Student: The target is CheD, a probable chemoreceptor glutamine deamidase from Fluviispira: MKSFFLYPGHAYVTNEPTTISTVLGSCVAVALFCPDKKIGGLNHFLLPRPLEENDSSLKYGCNAIHFLLNKLREELKGETCKIEAKFYGGGNIIGANIFKESVGELNIEMAFMELEKLKIPVIDFNVGGNLSRRIKFITNTFEVFHEFVG

The starting minibinder is: NEELIKQGQLVFDTSKNTDKGIEFFYKINKEVEEAQNEAQKVFEEVKKKYGDKGMTKEELYKIFLKAAKPILEKFDKIMEKMVAHALEEAKKQ

In silico complex, binder last:
Amino acid sequence: MKSFFLYPGHAYVTNEPTTISTVLGSCVAVALFCPDKKIGGLNHFLLPRPLEENDSSLKYGCNAIHFLLNKLREELKGETCKIEAKFYGGGNIIGANIFKESVGELNIEMAFMELEKLKIPVIDFNVGGNLSRRIKFITNTFEVFHEFVG
Amino acid sequence: NEELIKQGQLVFDTSKNTDKGIEFFYKINKEVEEAQNEAQKVFEEVKKKYGDKGMTKEELYKIFLKAAKPILEKFDKIMEKMVAHALEEAKKQ
Repeated sequence: MKSFFLYPGHAYVTNEPTTISTVLGSCVAVALFCPDKKIGGLNHFLLPRPLEENDSSLKYGCNAIHFLLNKLREELKGETCKIEAKFYGGGNIIGANIFKESVGELNIEMAFMELEKLKIPVIDFNVGGNLSRRIKFITNTFEVFHEFVG
Repeated sequence: NEELIKQGQLVFDTSKNTDKGIEFFYKINKEVEEAQNEAQKVFEEVKKKYGDKGMTKEELYKIFLKAAKPILEKFDKIMEKMVAHALEEAKKQ
């Protein structure tokens, strides 16, 4: 089985059984999966939205989620599939639990809102807290393993 | 691999298990984490300055992005390092 690390600000989709790992502080990773075809992908984004609408950088979650969905649909070659989502991260690494609204929380809120608009059910998530996470995503089973780092 | 990188699909193949490649990946992730921590501090400062002035969350976020511009540029430079490293690794194969 292939094994990759996913760089921050990027995404990866494959039709081959693959392990994709990444490390998350206040960043969020969204996994999208088609159960019928057993094809999935993962992204890793840093901030919710750009200042200018024409900034298409994948460091922004709104762009990264749509990019991941589009790449997954390309792998499906136009076949209809009920896509499911999982997502992880959005910690507040610097602060104690004193401050409610963090950059991590902004990413979490955007991910829920965007996936709802796309009508993609979120079937699992592990978000927030004050520790970094390492995650491992298995593209053909939709399994996500996560552990706190630090 | 160059085509995938141009399309925004950037990964590091851990099956090669090179110590220097793994060290680069963790170093680059640490740089991103540090920049995110700087962004968090800017966001806290913006909330302290403008949080009680009747602004919407979107207006506050835009102020934050403007204040965080040097950090956004740092992210872009870090991403350039990722791409350069990935292209160099791809040429070795």

Where do they meet?

Tutor: The binder's strand pairs with the target's strand around F5. Its second and third helices cover target Y7, P8, L46 to L51, and the region around V103. All structures and binding effects here are computed, with none measured in a laboratory.

Student: Each variant starts from the incumbent, the best design so far. What does K66F do, where the binder's third helix rests on target L51?

Tutor: The score is about level, so the incumbent stays. F66 only grazes L51, apparently gaining little from its ring.

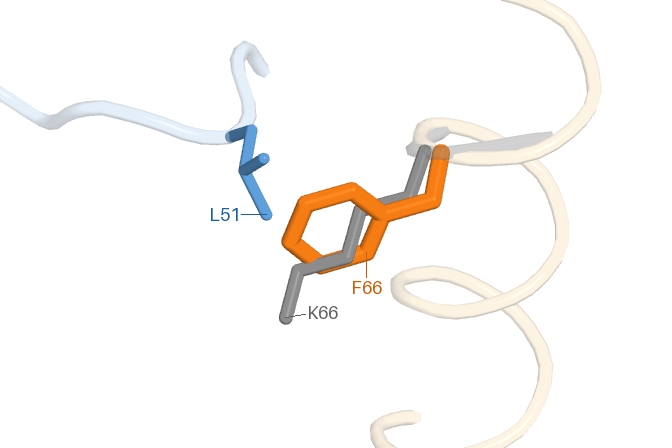
K66F beside target L51, with the old side chain gray, the new one orange and target residues blue. Only one of the repeated predictions is pictured each time, with dashes for its possible hydrogen bonds; the text follows the consensus of the predictions, so the two can differ.

Student: In the second helix, N29 lies against target P8. What about N29S?

Tutor: Predicted binding hardly changes, and it is not kept. Serine has no steady partner, suggesting that this contact is dispensable.

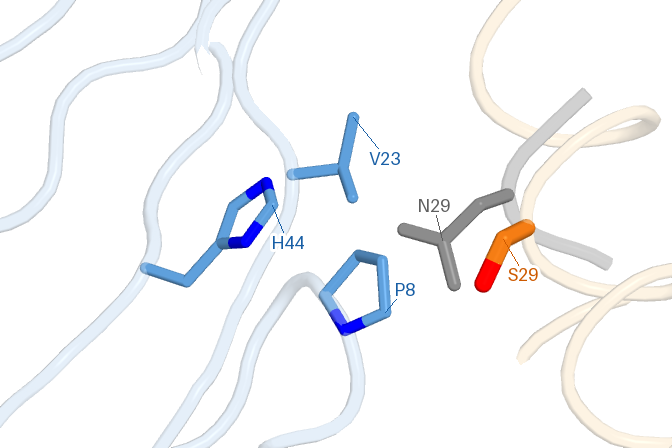
N29S with target P8, V23 and H44.

Student: Further along, F43 covers target S102, V103 and L106. How does F43P fare?

Tutor: It is inferior by the score. Proline trades those partners for target I98. It probably both uncovers a hydrophobic patch and disturbs the helix, since it cannot donate a backbone hydrogen bond.

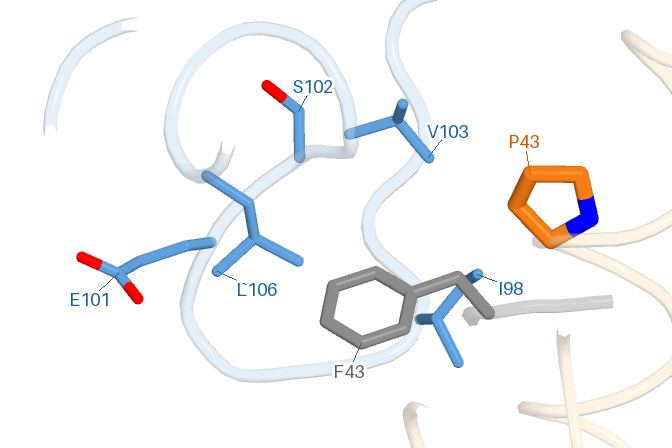
F43P with target I98, S102, V103 and L106.

Student: Strand residue F12 pairs its backbone with target F5 and touches F5 and Y7. What happens with F12L?

Tutor: This variant is more likely to bind, by the model, and becomes the incumbent. Leucine keeps the same contacts, so they don't explain the gain. Perhaps a smaller hydrophobic group fits more comfortably beside those rings.

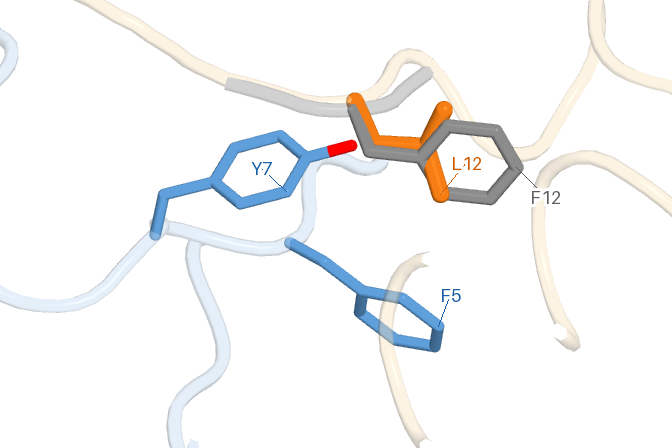
F12L with target F5 and Y7.

Student: Next is N37D, where the second helix meets target I94.

Tutor: The score is much the same, and N37 stays. Aspartate still touches I94, so its similar shape may matter more than its charge.

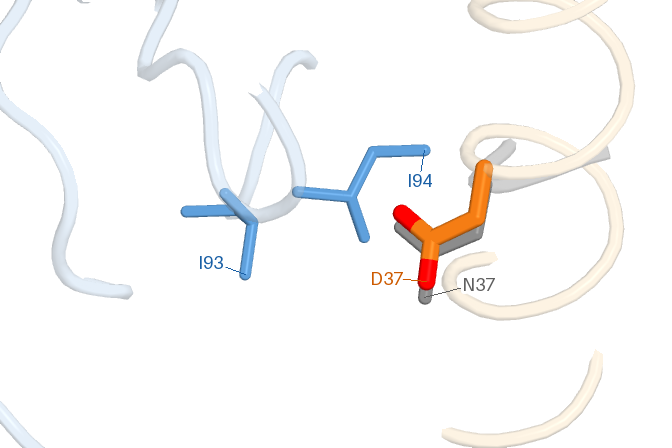
N37D with target I93 and I94.

Student: K47, on that helix, hydrogen-bonds to the backbone of target E101. And K47R?

Tutor: It is about as likely to bind, by the model, and is not retained. Arginine lies against target F99 and E101 and forms a salt bridge with E101. The cost of shedding water may offset that attraction.

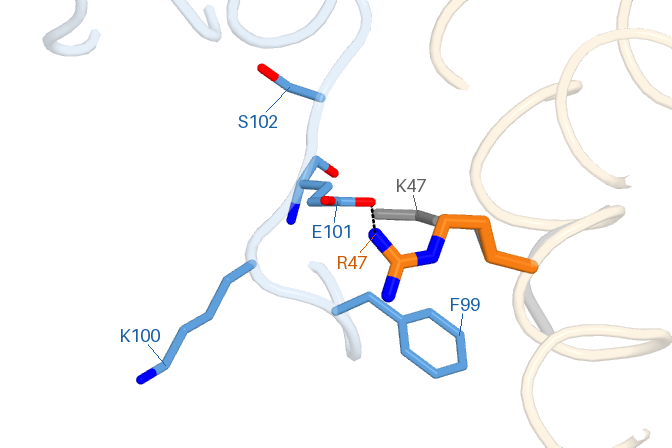
K47R with target F99, K100, E101 and S102.

Student: What about Q9M, I22V and Q36F together? Loop residue Q9 touches target A11, Y12, F67 and K71 and bonds to V13's backbone. In the second helix, I22 grazes target F5, while Q36 touches C27 and bonds to S26 and L46's backbone.

Tutor: They roughly tie with the incumbent, which stays. M9 keeps the packing without the hydrogen bond, V22 settles against F5, and F36 lies on target S26, C27, L46 and V103. Added packing may compensate for lost bonds, but the individual effects are inseparable.

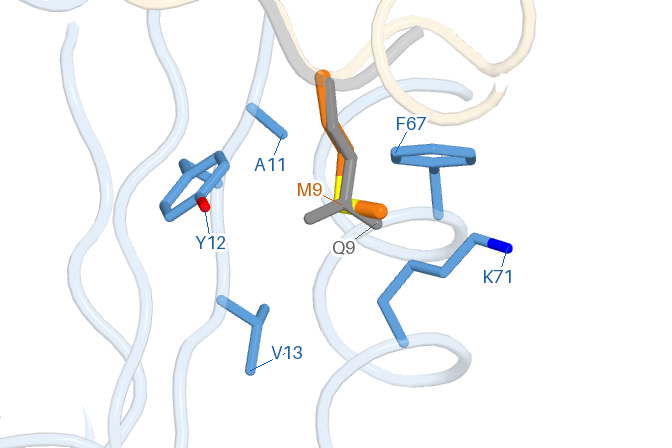
Q9M with target A11, Y12, V13, F67 and K71.

Student: L72, in the third helix, leans on target K59. What does L72Q do?

Tutor: Predicted binding is essentially unchanged, so L72 remains. Glutamine touches target L47 and K59 and hydrogen-bonds to Y60. The position seems to accept polar and nonpolar chemistry alike.

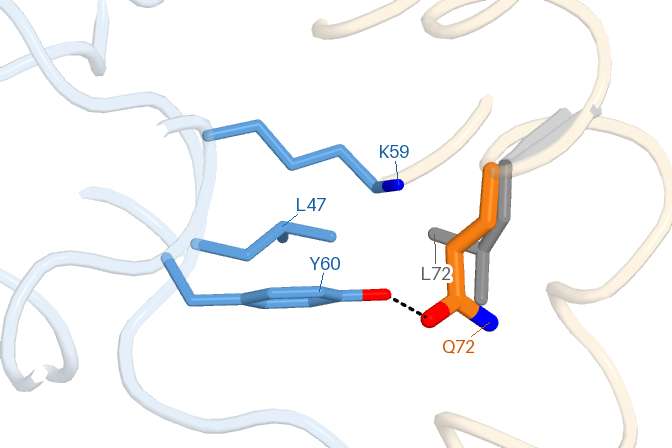
L72Q with target L47, K59 and Y60.

Student: Consider F24Y, Q40G and L65S, all in helices. F24 touches target Y7, Q40 touches I94 and S102 and bonds to V103's backbone, and L65 covers P50 and L51.

Tutor: The combination is predicted to weaken binding. Y24 and G40 scarcely reach the target, and S65 retains only L51. Thinner packing and glycine's poor helix preference are plausible causes, though no single replacement can be blamed.

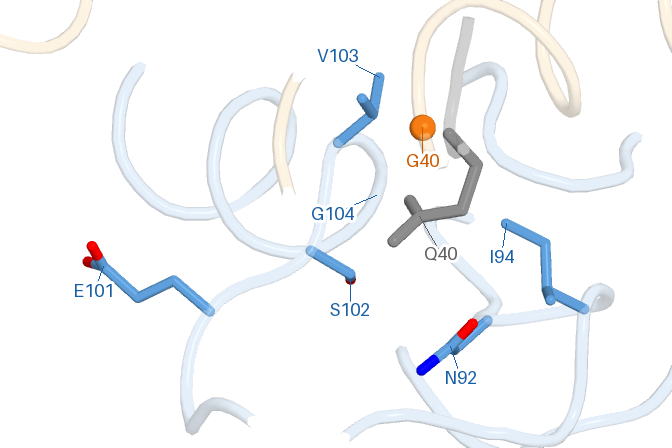
Q40G with target N92, I94, S102 and V103.

Student: How about the helical replacements F25V, F43I and V83L? F25 covers target F5, L6 and Y7, F43 spans E101 to V103 and L106, and V83 brushes H10.

Tutor: By the score, this variant is inferior. V25 keeps only F5, I43 keeps E101 and V103, and L83 has no steady partner. The smaller side chains at 25 and 43 probably cover too little, though neither is isolated here.

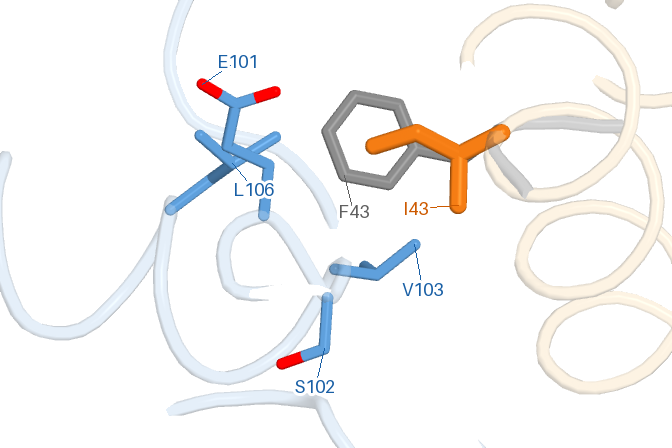
F43I with target E101, S102, V103 and L106.

Student: Back at K47, which bonds to target E101's backbone, what does K47S do?

Tutor: It makes no appreciable difference to the score and is set aside. Serine hardly reaches E101. Together with the arginine result, this suggests that the contact contributes little.

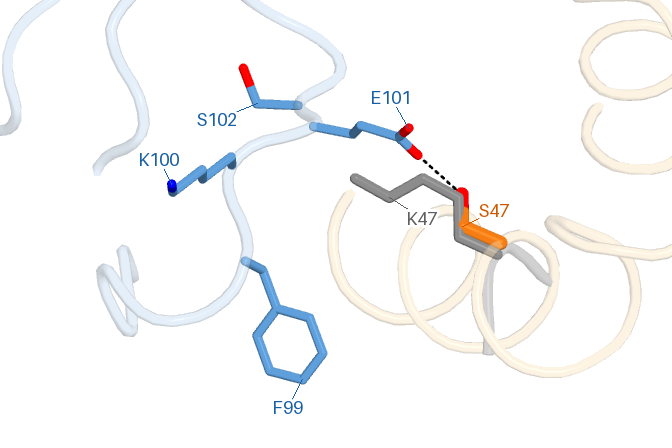
K47S with target F99, K100, E101 and S102.

Student: V32, in the second helix, sits against target P8 and L46. What about V32F?

Tutor: The model makes it less likely to bind. The ring keeps both partners, but binder Q36 loses its bond to target L46, and binder L10 its backbone bond to target Y7. The extra bulk may push neighbors out of place.

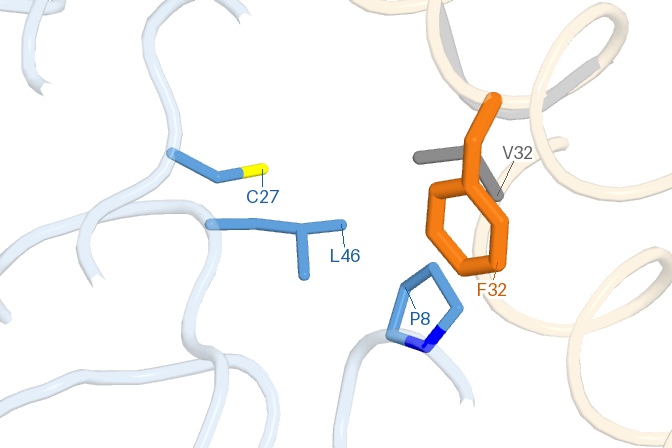
V32F with target P8, C27 and L46.

Student: What does Q9S do, given Q9's packing on target A11, Y12, F67 and K71 and its bond to V13?

Tutor: The score holds about steady, and Q9 stays. Serine gives up those interactions and bonds to A11's backbone instead, so a long side chain appears optional.

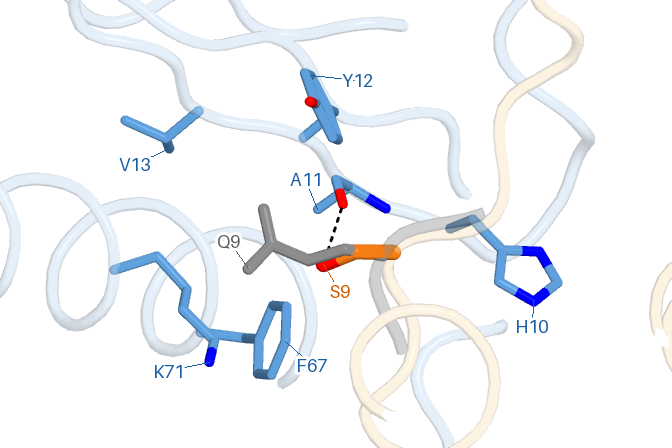
Q9S with target A11, Y12, V13, F67 and K71.

Student: Now take K6L, F25Y and Y61L, one in each helix. K6 has no steady partner, F25 covers target F5, L6 and Y7, and Y61 touches P48, R49 and L106 and bonds to R49's backbone.

Tutor: Together they are predicted to strengthen binding, and this becomes the incumbent. Y25 keeps its packing and adds a hydrogen bond to target L6's backbone. L61 retains only its packing on P48 and R49, and the leucine at binder position 6 has no steady partner either. Tyrosine's hydroxyl is a plausible contributor, but the credit belongs to the set.

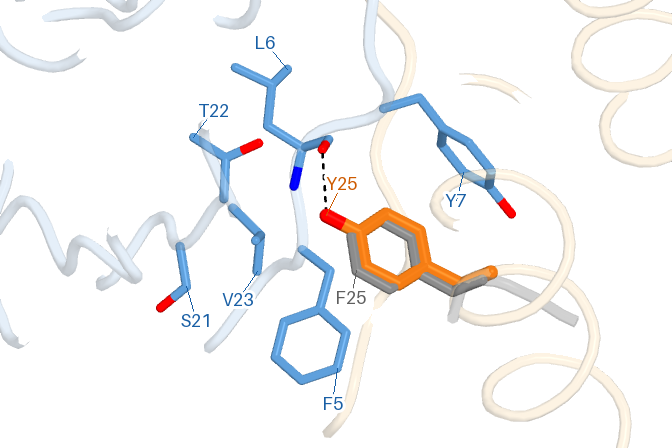
F25Y with target F5, L6, Y7 and V23.

Student: F64, in the third helix, touches target L47 and V103. How does F64H compare?

Tutor: It is inferior by the score. Histidine leaves L47 and only skims V103. A smaller, polar ring probably suits these aliphatic partners poorly.

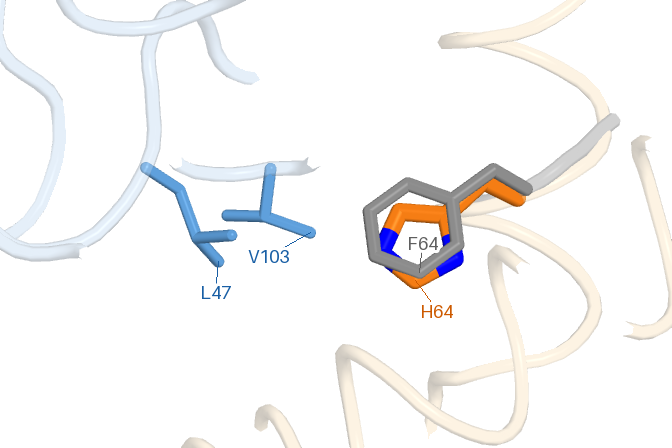
F64H with target L47 and V103.

Student: What about Q9V, in the loop that meets target A11, Y12, V13, F67 and K71?

Tutor: It is far less likely to bind, by the model. Valine keeps Y12 and F67, while binder L10 loses its backbone bond to target A11. The missing V13 bond is an unlikely explanation, since the methionine and serine variants lack it too, albeit on an earlier incumbent. Valine's branching next to the backbone may distort the loop.

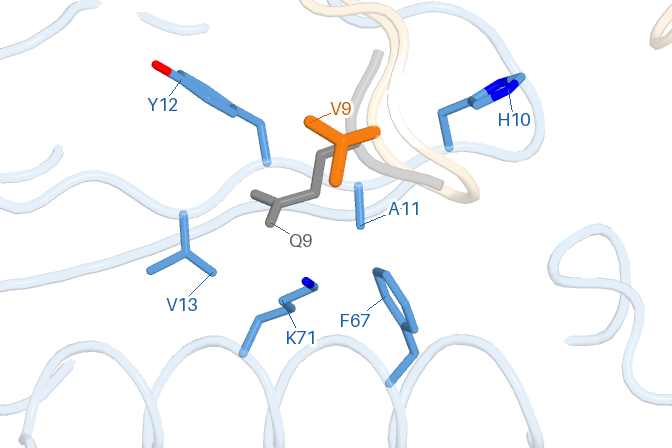
Q9V with target A11, Y12, V13, F67 and K71.

Student: D76, in the third helix, forms a salt bridge with target K59. And D76P?

Tutor: This replacement is predicted to weaken binding greatly. The bridge disappears, and binder F24 and I28 come off target Y7. Such distant changes suggest that proline disrupts the helical arrangement, so the charge may be only part of the story.

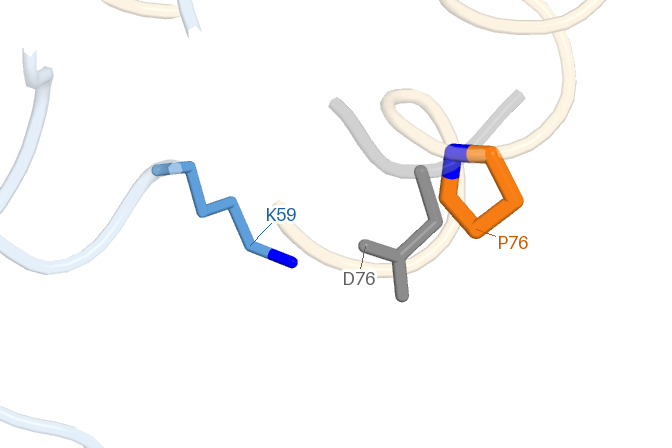
D76P with target K59.

Student: What happens with V11R, A39Q and E58R? Strand residue V11 touches target F4, F5, L6 and Y12, while in the helices A39 grazes V103 and E58 grazes R49.

Tutor: The variant is far inferior by the score. R11 keeps only F4 and Y12, Q39 touches target L47, and R58 brings positive charge close to target R49. Charge in a hydrophobic patch and repulsion could both contribute, in unknown shares.

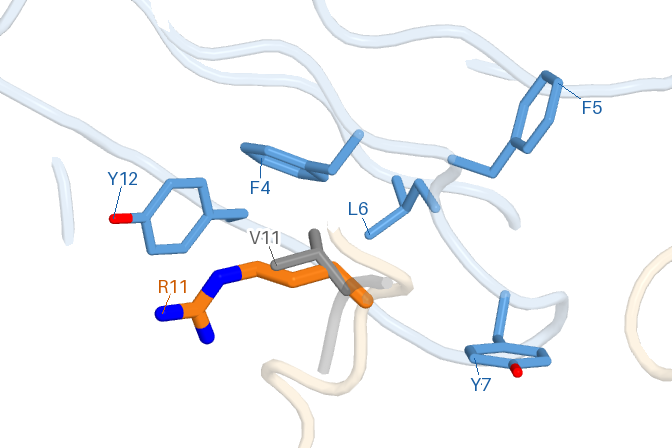
V11R with target F4, F5, L6, Y7 and Y12.

Student: Which design comes out best overall?

Tutor: The one carrying K6L, F12L, F25Y and Y61L, which is superior to the start by the score and has a confidently predicted interface: NEELILQGQLVLDTSKNTDKGIEFYYKINKEVEEAQNEAQKVFEEVKKKYGDKGMTKEELLKIFLKAAKPILEKFDKIMEKMVAHALEEAKKQ

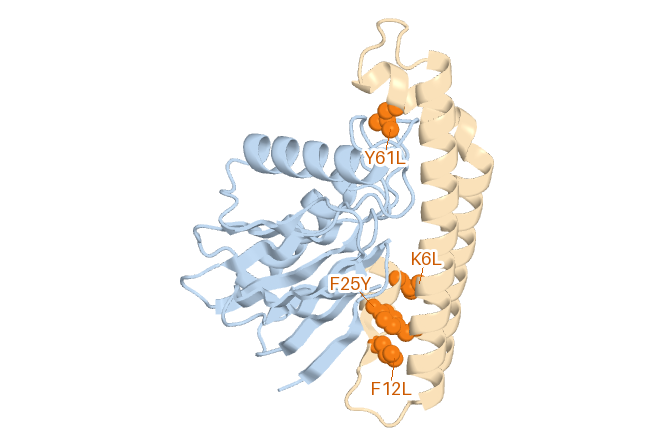
The final complex, with the target pale blue, the binder pale orange and side chains that differ from the start as orange spheres.

Student: So what does this target want from a binder?

Tutor: The predictions favor a strand paired along target S3 to Y7, with hydrophobic side chains at binder 11 and 12, and leucine over phenylalanine at 12. They favor compact valine at binder 32 and large hydrophobic rings at 43 and 64, covering target V103, L106 and L47. Tyrosine at binder 25 and leucine at 6 and 61 are supported only as a group. Aspartate at binder 76 complements target K59, although its own contribution is uncertain. Binder positions 29, 37, 47, 66 and 72 appear tolerant.

The predictions disfavor proline at binder 43 or 76, valine at 9, a bulky ring at 32 and histidine at 64. With less certainty, they argue against stripping back the side chains at 25, 40 and 65, or placing arginine at 11 or near target R49.